Reading the interface of a minibinder for a DUF4939 domain-containing protein

An arginine at the end of a helix places a positive charge beside a patch of leucine, isoleucine, phenylalanine and threonine side chains. This site belongs to the target, a DUF4939 domain-containing protein from Boreoeutheria. All structures and binding changes described here are computational predictions, not experimental observations.

The target sequence is: MEGRVQLIKALLALPLRHRRRRWRNPIPFPETFDGDTDRLPEFIVQTGAYMLVDDTLFSSDALKVTFLITRLTGPALQWVIPYIRKESPLLNDYRGFLAEMKRVFGWVEDEDF

The starting binder has 63 residues and faces the site with two helices: MSELELALIRAELFLKEVENIREMFKRDPKNNPNYHDVIDRYFRRQIREAKEKVEELKEALKQ

Predicted complex (target, then binder):
């Protein structure tokens, strides 16, 4: 019993201690995205790299999508507001959210074809 | 460890993580001019739901 309580307390402290108190994410904090289609691929790469390296803060799809939303400005912010108001399932689906961004802002992965 | 105890740990971790992301959002100087009540209400909703889940699991563990 006591060992479980201590383990639970230690696990709750892990996100704060996992970084070894001196570690910080070497990936630069991602820049904001305003809906410029030319910048969408860079936005996806920058945010994905940031979240991949700091896996203690992005343990679920909801947290990943929430982080993406903090990076949206201008027309991109305006675009996401209805999804938030409607409580869209995409808010809990990181890959689905990215796919919707690609559809709306015009990213074509196979542009050479 | 029971599944309820593991679920509580995960719920408390989620709560801490969403609070940290909200603080990163509020502190980022590039976001201050673009701060919107809808986005902050979204954070507050997520935090409220996470707190409710934590309390639900704590109550279930008292049985």
């Amino acid at each position: 019993m006591e060992g479980r309580v201590q383990l639970i307390k230690a696990l709750l402290a892990l996100p704060l201690r996992h970084r070894r108190r001196r570690w910080r994410n070497p990936i630069p904090f991602p820049e904001t995205f305003d809906g410029d289609t030319d910048r969408l691929p860079e936005f996806i790469v920058q945010t994905g790299a940031y979240m991949l390296v700091d896996d203690t803060l992005f343990s679920s799809d909801a947290l990943k999508v929430t982080f993406l939303i903090t990076r949206l400005t201008g027309p991109a912010l305006q675009w996401v507001i209805p999804y938030i108001r409607k409580e869209s399932p995409l808010l809990n689906d990181y890959r689905g959210f990215l796919a919707e961004m690609k559809r709306v802002f015009g990213w074509v992965e196979d542009e050479d074809f | 460890m029971s599944e309820l105890e593991l679920a509580l740990i995960r719920a408390e971790l989620f709560l801490k993580e969403v609070e940290n992301i909200r603080e990163m959002f509020k502190r980022d100087p590039k976001n201050n001019p673009n701060y919107h009540d809808v986005i902050d209400r979204y954070f507050r909703r997520q935090i409220r739901e996470a707190k409710e889940k934590v309390e639900e699991l704590k109550e279930a563990l008292k049985q």

Each round makes one or more swaps in the baseline, the best binder so far, which at first is the starting design.

What does Glu17His do in the binder's first helix? It is predicted to destabilize the complex, and the baseline stays. Glu17 rests against target Leu57 and Leu63 while hydrogen bonding to target Ser59. The variant has no reliable pose, but a rigid histidine ring plausibly cannot match glutamate's reach and bonding geometry.

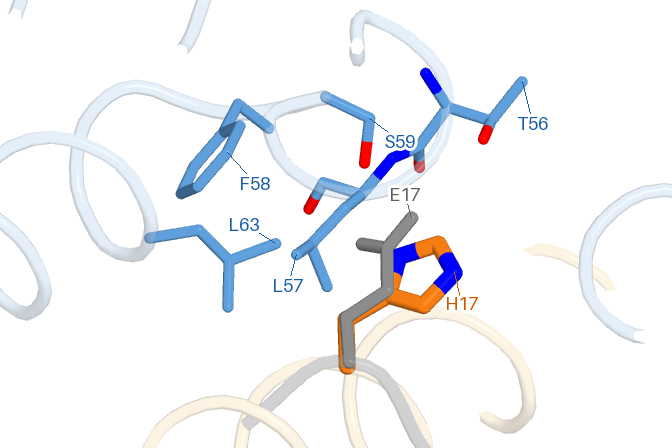
Glu17His is shown with the old side chain in gray, the new one in orange, and target residues, including Leu57, Ser59 and Leu63, in blue. Throughout, dashed lines are the polar contacts of just the one model drawn; the text follows the consensus of the predictions, so the two can differ.

How does Asn34Leu, in the second helix, fare? The variant is less likely to bind, by the model, and is dropped. Asn34 has no lasting contact with the target, and the leucine version cannot be placed with confidence, so contacts do not explain the loss.

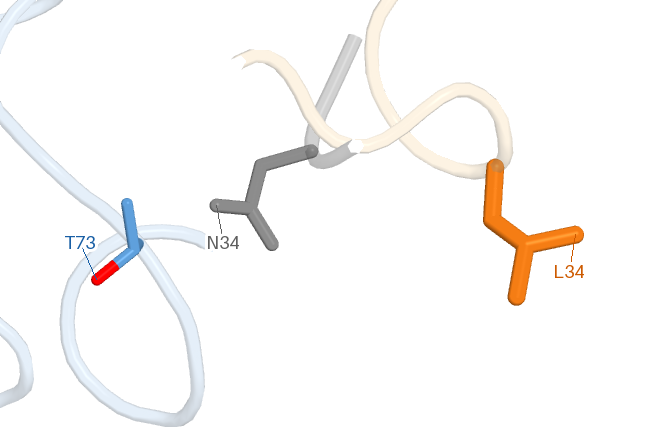
Asn34Leu appears near target Thr73, with the variant laid onto the earlier design's pose.

What follows from Glu12Tyr in the first helix? This swap is predicted to destabilize the complex, so Glu12 stays. An acid gives way to an aromatic ring at a position with no steady target partner. The variant's placement is uncertain, leaving the cause open.

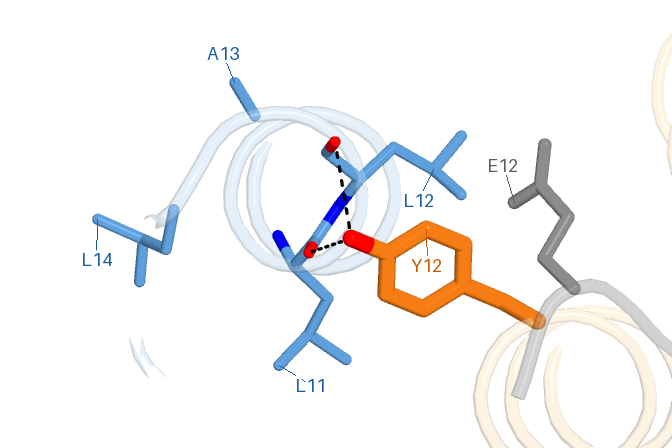
Glu12Tyr is drawn with target Leu11, Leu12, Ala13 and Leu14.

What happens when Met1Tyr, Asp28Leu, Phe43Tyr and Arg45Tyr come together? The model makes binding far less likely, and none is kept. In the baseline, loop residue Asp28 forms a salt bridge with target Arg71, and Arg45 in the second helix forms one with target Glu87. Binder Phe43 lies against target Thr66 and Thr70, while the binder's terminal Met1 has no regular partner. Removing those charges and adding a hydroxyl to a packed ring could each hurt, but no swap can be singled out.

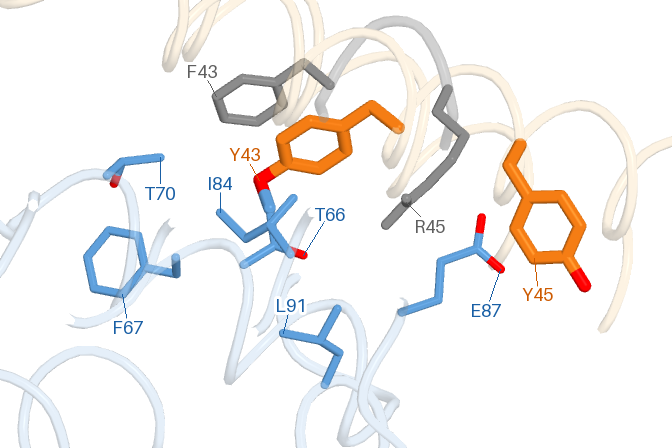
Phe43Tyr and Arg45Tyr are shown with target Thr66, Thr70, Ile84 and Glu87.

How does the second helix respond to His36Met? Predicted stability of the complex falls, and the baseline holds. His36 only grazes target Leu77, and the flexible, nonpolar methionine yields no dependable pose. So faint a contact offers little explanation.

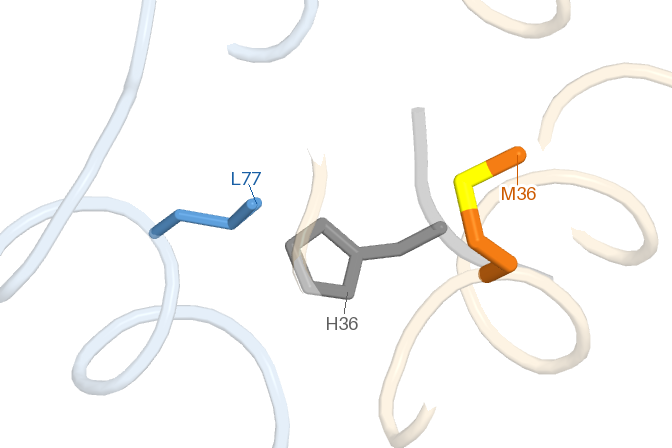
His36Met is shown beside target Leu77.

What is the joint effect of Lys16Ser, Ile21Val and Phe25Asp in the first helix and Phe43Leu in the second? They are predicted to stabilize the complex, and all enter the baseline. Asp25 keeps the contact with target Thr70 and adds a salt bridge to target Arg71. The smaller Val21 retains the target's Leu63 and Phe67 but loses its Phe58, and Leu43 retains the target's Thr70 but loses its Thr66. Position 16 has no steady contact before or after.

The whole binder also shifts. Its Met1 meets target Ile8, its Ile39 trades target Ile69 for Thr70, and its Tyr42 and Arg45 lose their packing against target Leu91 and Glu87, respectively. This round alone cannot assign the credit.

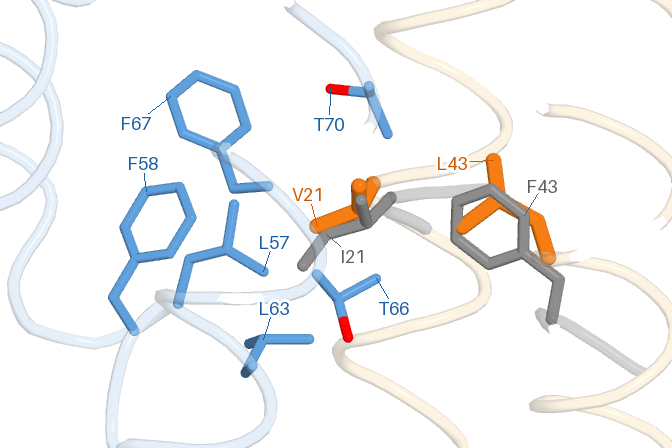
Ile21Val and Phe43Leu are drawn among target Phe58, Leu63, Thr66, Phe67 and Thr70.

What does the reversal Val21Ile do alone? Predicted binding is about unchanged, and Val21 remains. Valine touches target Leu63 and Phe67, whereas isoleucine touches target Thr66 and Phe67. Either branched, nonpolar side chain seems to suit this patch.

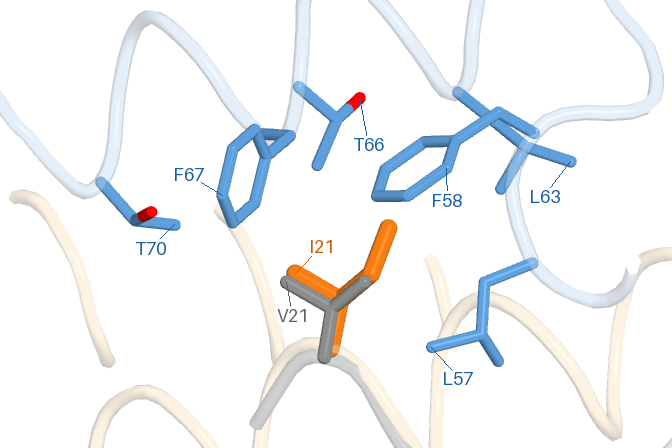
Val21Ile is shown with target Leu63, Thr66 and Phe67.

How do Arg10Leu, Val18Ile, Asn31Leu and Arg45Ile fare as a set? They are predicted to destabilize the complex greatly and are discarded. In the first helix, Arg10 has no steady partner and Val18 brushes target Leu63. Loop residue Asn31 just reaches target Arg71, and Arg45 skims target Ile84 and Glu87. Added nonpolar surface does not help here, but these light contacts and an unresolved variant pose do not reveal why.

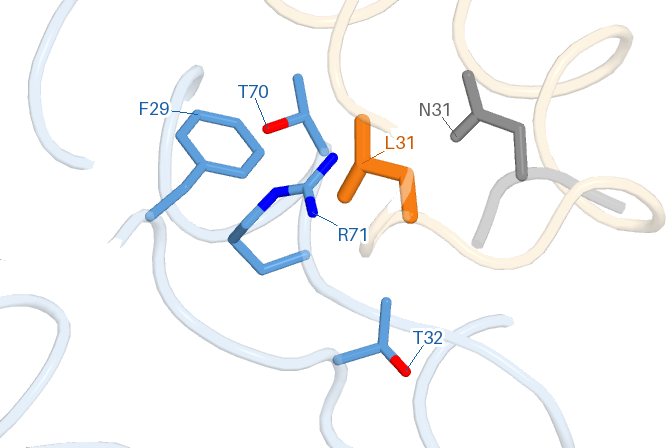
Asn31Leu appears near target Phe29, Thr32, Thr70 and Arg71, with the variant laid onto the earlier design's pose.

What about Val18Glu by itself? The binder becomes far less likely to bind, by the model, so valine stays. Val18 sits at the edge of target Leu63. Although the variant has no trustworthy pose, a reasonable inference is that a carboxylate beside this leucine would lose water without gaining a polar partner.

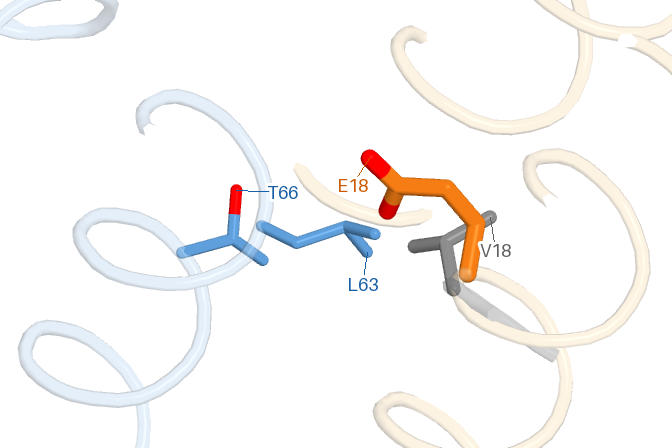
Val18Glu is drawn beside target Leu63 and Thr66.

What happens when Asp25Phe restores the starting residue? The swap is predicted to stabilize the complex greatly and joins the baseline. Phe25 gives up the salt bridge to target Arg71 but still lies against target Thr70, and binder Tyr35 gains contact with target Thr73. Covering threonine's methyl group with a broad ring may be worth more than the charge pair. The earlier grouped gain therefore probably came despite Asp25. With position 21 nearly indifferent, Lys16Ser or Phe43Leu is the likelier source, though neither is tested alone.

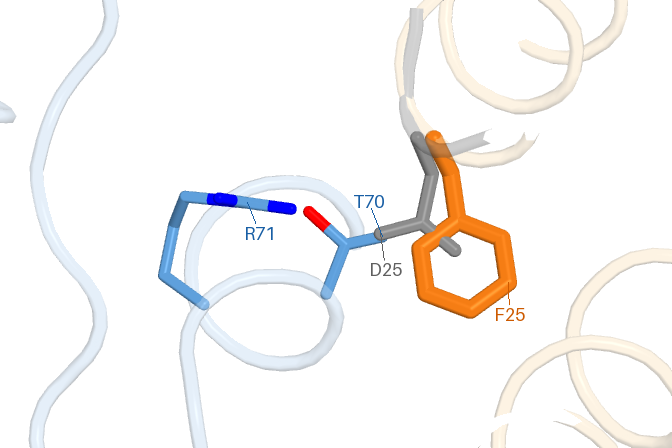
Asp25Phe is shown with target Thr70 and Arg71.

Where do Met1Gln, Glu5Met, Ile9Val and Ile39Tyr lead? Modelled binding becomes far less likely, and the baseline is unchanged. Near the binder's start, Met1 contacts target Ile8, Glu5 has no steady partner, and Ile9 lightly meets target Ile8 and Leu12. In the second helix, Ile39 nestles against target Thr70 and Leu77. Tyrosine might crowd that spot, but the variant cannot be placed reliably and the other swaps may contribute.

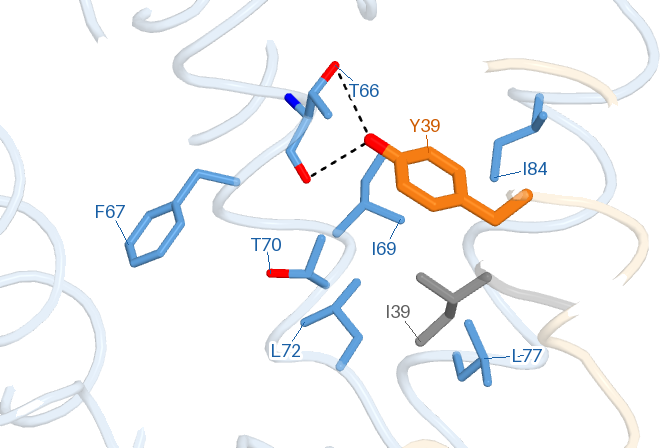
Ile39Tyr is drawn among target Ile69, Thr70, Leu72 and Leu77.

Does Lys58Glu, a charge reversal late in the second helix, change anything? The complex is predicted to be about as stable as before, and Lys58 is retained. Neither side chain engages the target consistently, which probably explains the indifference.

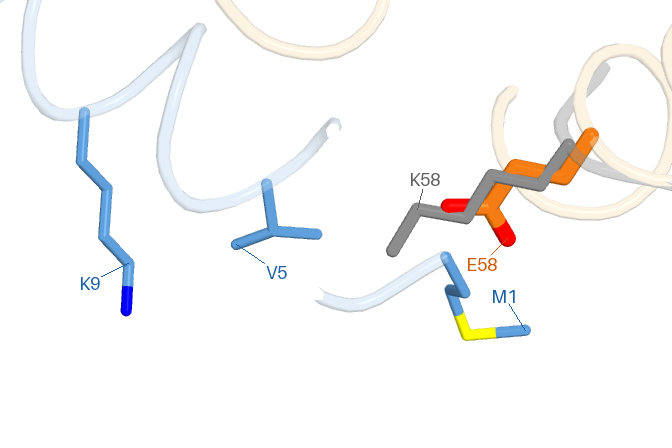
Lys58Glu is shown with target Met1, Val5 and Lys9.

How does Glu17Ile fare? It is predicted to destabilize the complex severely and is not kept. In this baseline, Glu17 hydrogen bonds to both the backbone and side chain of target Ser59 while lying against target Leu57 and Leu63. An isoleucine side chain cannot make those bonds, a plausible cause even though the variant's pose is uncertain.

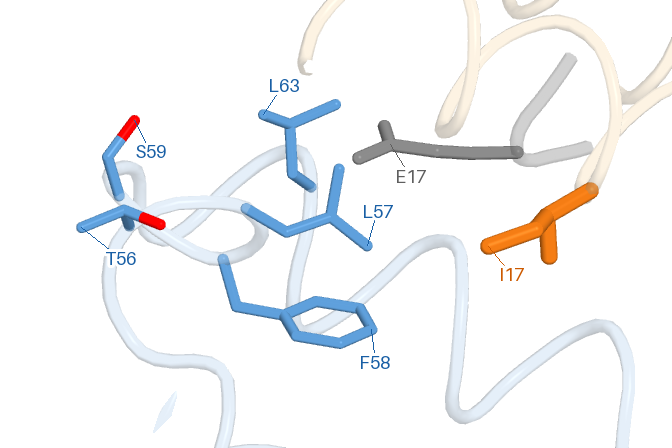
Glu17Ile is drawn with target Leu57, Phe58, Ser59 and Leu63.

What does Gln46Arg do in the second helix? By the model, this variant is more likely to bind, and it becomes the baseline. Glutamine hydrogen bonds to target Thr66, whereas arginine bonds to target Asn92. The longer side chain, with its charged donor group, may reach a better-placed partner.

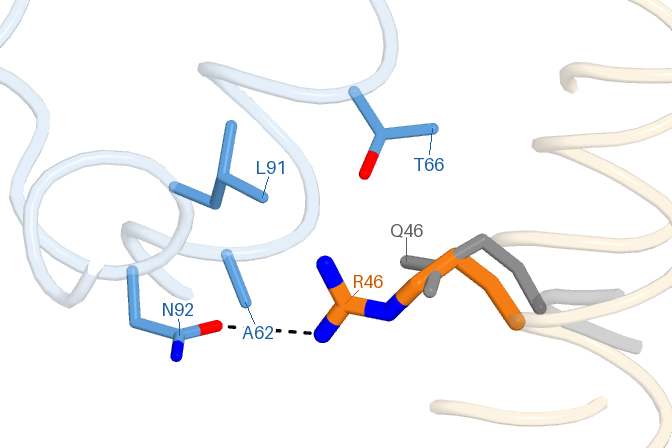
Gln46Arg is shown with target Ala62, Thr66, Leu91 and Asn92.

What comes of Phe14Leu in the first helix? The prediction is a less stable complex, so Phe14 stays. The ring covers target Ala62 and Leu63, while leucine only skims target Ser59, Ser60 and Leu63. Binder Val21 also loses its hold on target Leu63. Nonpolar character alone appears insufficient here without the ring's breadth.

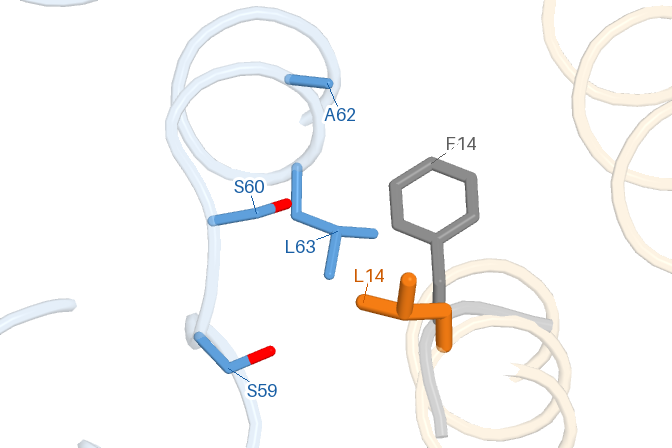
Phe14Leu is drawn beside target Ser59, Ser60, Ala62 and Leu63.

What results from combining Met24Asn, Asp28His, Tyr42Phe and Arg46Leu? The set is predicted to destabilize the complex greatly and is left behind. Met24, late in the first helix, lies among target Phe29, Tyr50, Leu57 and Phe67, a cluster that short, polar asparagine should suit poorly. Asp28 touches target Phe29 and pairs with target Arg71, Tyr42 rests on target Ile69, Ile84 and Leu91, and Arg46 bonds to target Asn92. Their replacements remove a negative charge, a hydroxyl and a hydrogen bond donor, respectively. No clear pose emerges, and the separate costs are unknown.

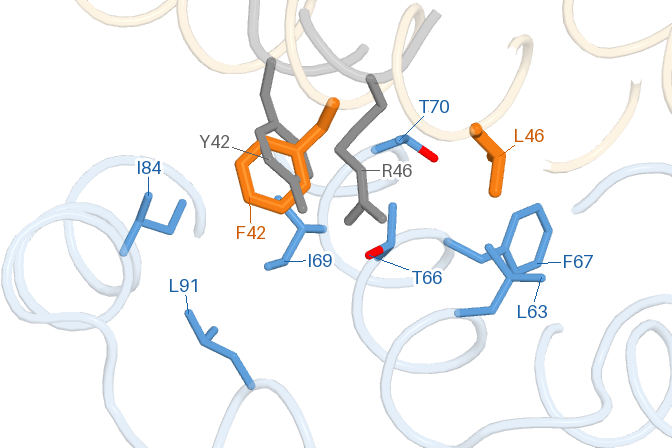
Tyr42Phe and Arg46Leu are shown with target Thr66, Ile69, Ile84 and Leu91.

And what does Glu17Val do? Binding is far less likely, by the model, and glutamate remains. Valine still contacts target Leu57 and Leu63, but the hydrogen bonds to target Ser59 vanish. Binder Val21 also loses target Leu63, and binder Met24 loses target Tyr50. Together with the histidine and isoleucine results, this suggests that glutamate's bonds help seat the first helix.

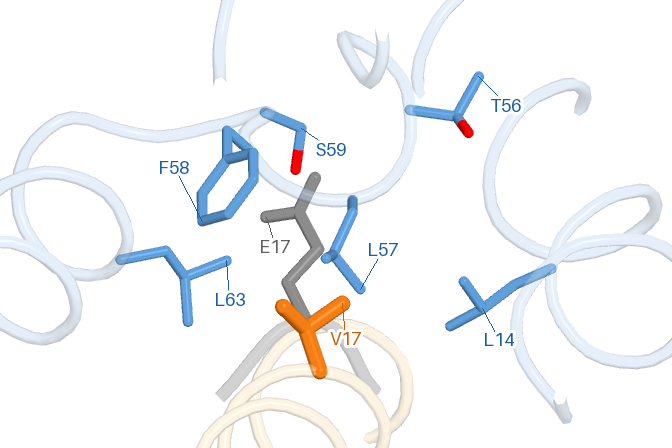
Glu17Val is drawn with target Leu57, Ser59 and Leu63.

The best design overall carries Lys16Ser, Ile21Val, Phe43Leu and Gln46Arg, and the model finds it far more likely to bind than the start. Its sequence is: MSELELALIRAELFLSEVENVREMFKRDPKNNPNYHDVIDRYLRRRIREAKEKVEELKEALKQ

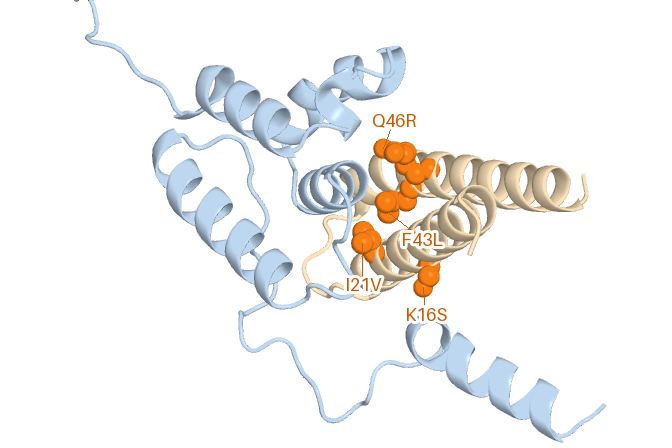
The final complex shows the target in pale blue and the binder in pale orange, with side chains that differ from the start as orange spheres.

Against this target, the predictions favor a nonpolar face bordered by well-placed polar groups. On the binder's first helix, single swaps support glutamate at 17 for target Ser59, phenylalanine at 14 for target Ala62 and Leu63, and phenylalanine at 25 for target Thr70. Valine or isoleucine serves at 21, against target Phe67. On the second helix, arginine at 46 is preferred, reaching target Asn92.

The modelled interface also uses the binder's Met24, Tyr35, Val38, Ile39, Tyr42 and Leu43 for packing, and its Asp28 and Lys30 for salt bridges to target Arg71 and Glu31, though no round isolates these. The predictions argue against histidine or a branched nonpolar residue at 17, an acid at 18 or 25, and trimming Phe14 to leucine. They also advise caution in replacing polar residues with more hydrophobic ones at 12, 34 and 36, even though these positions make little contact with the target.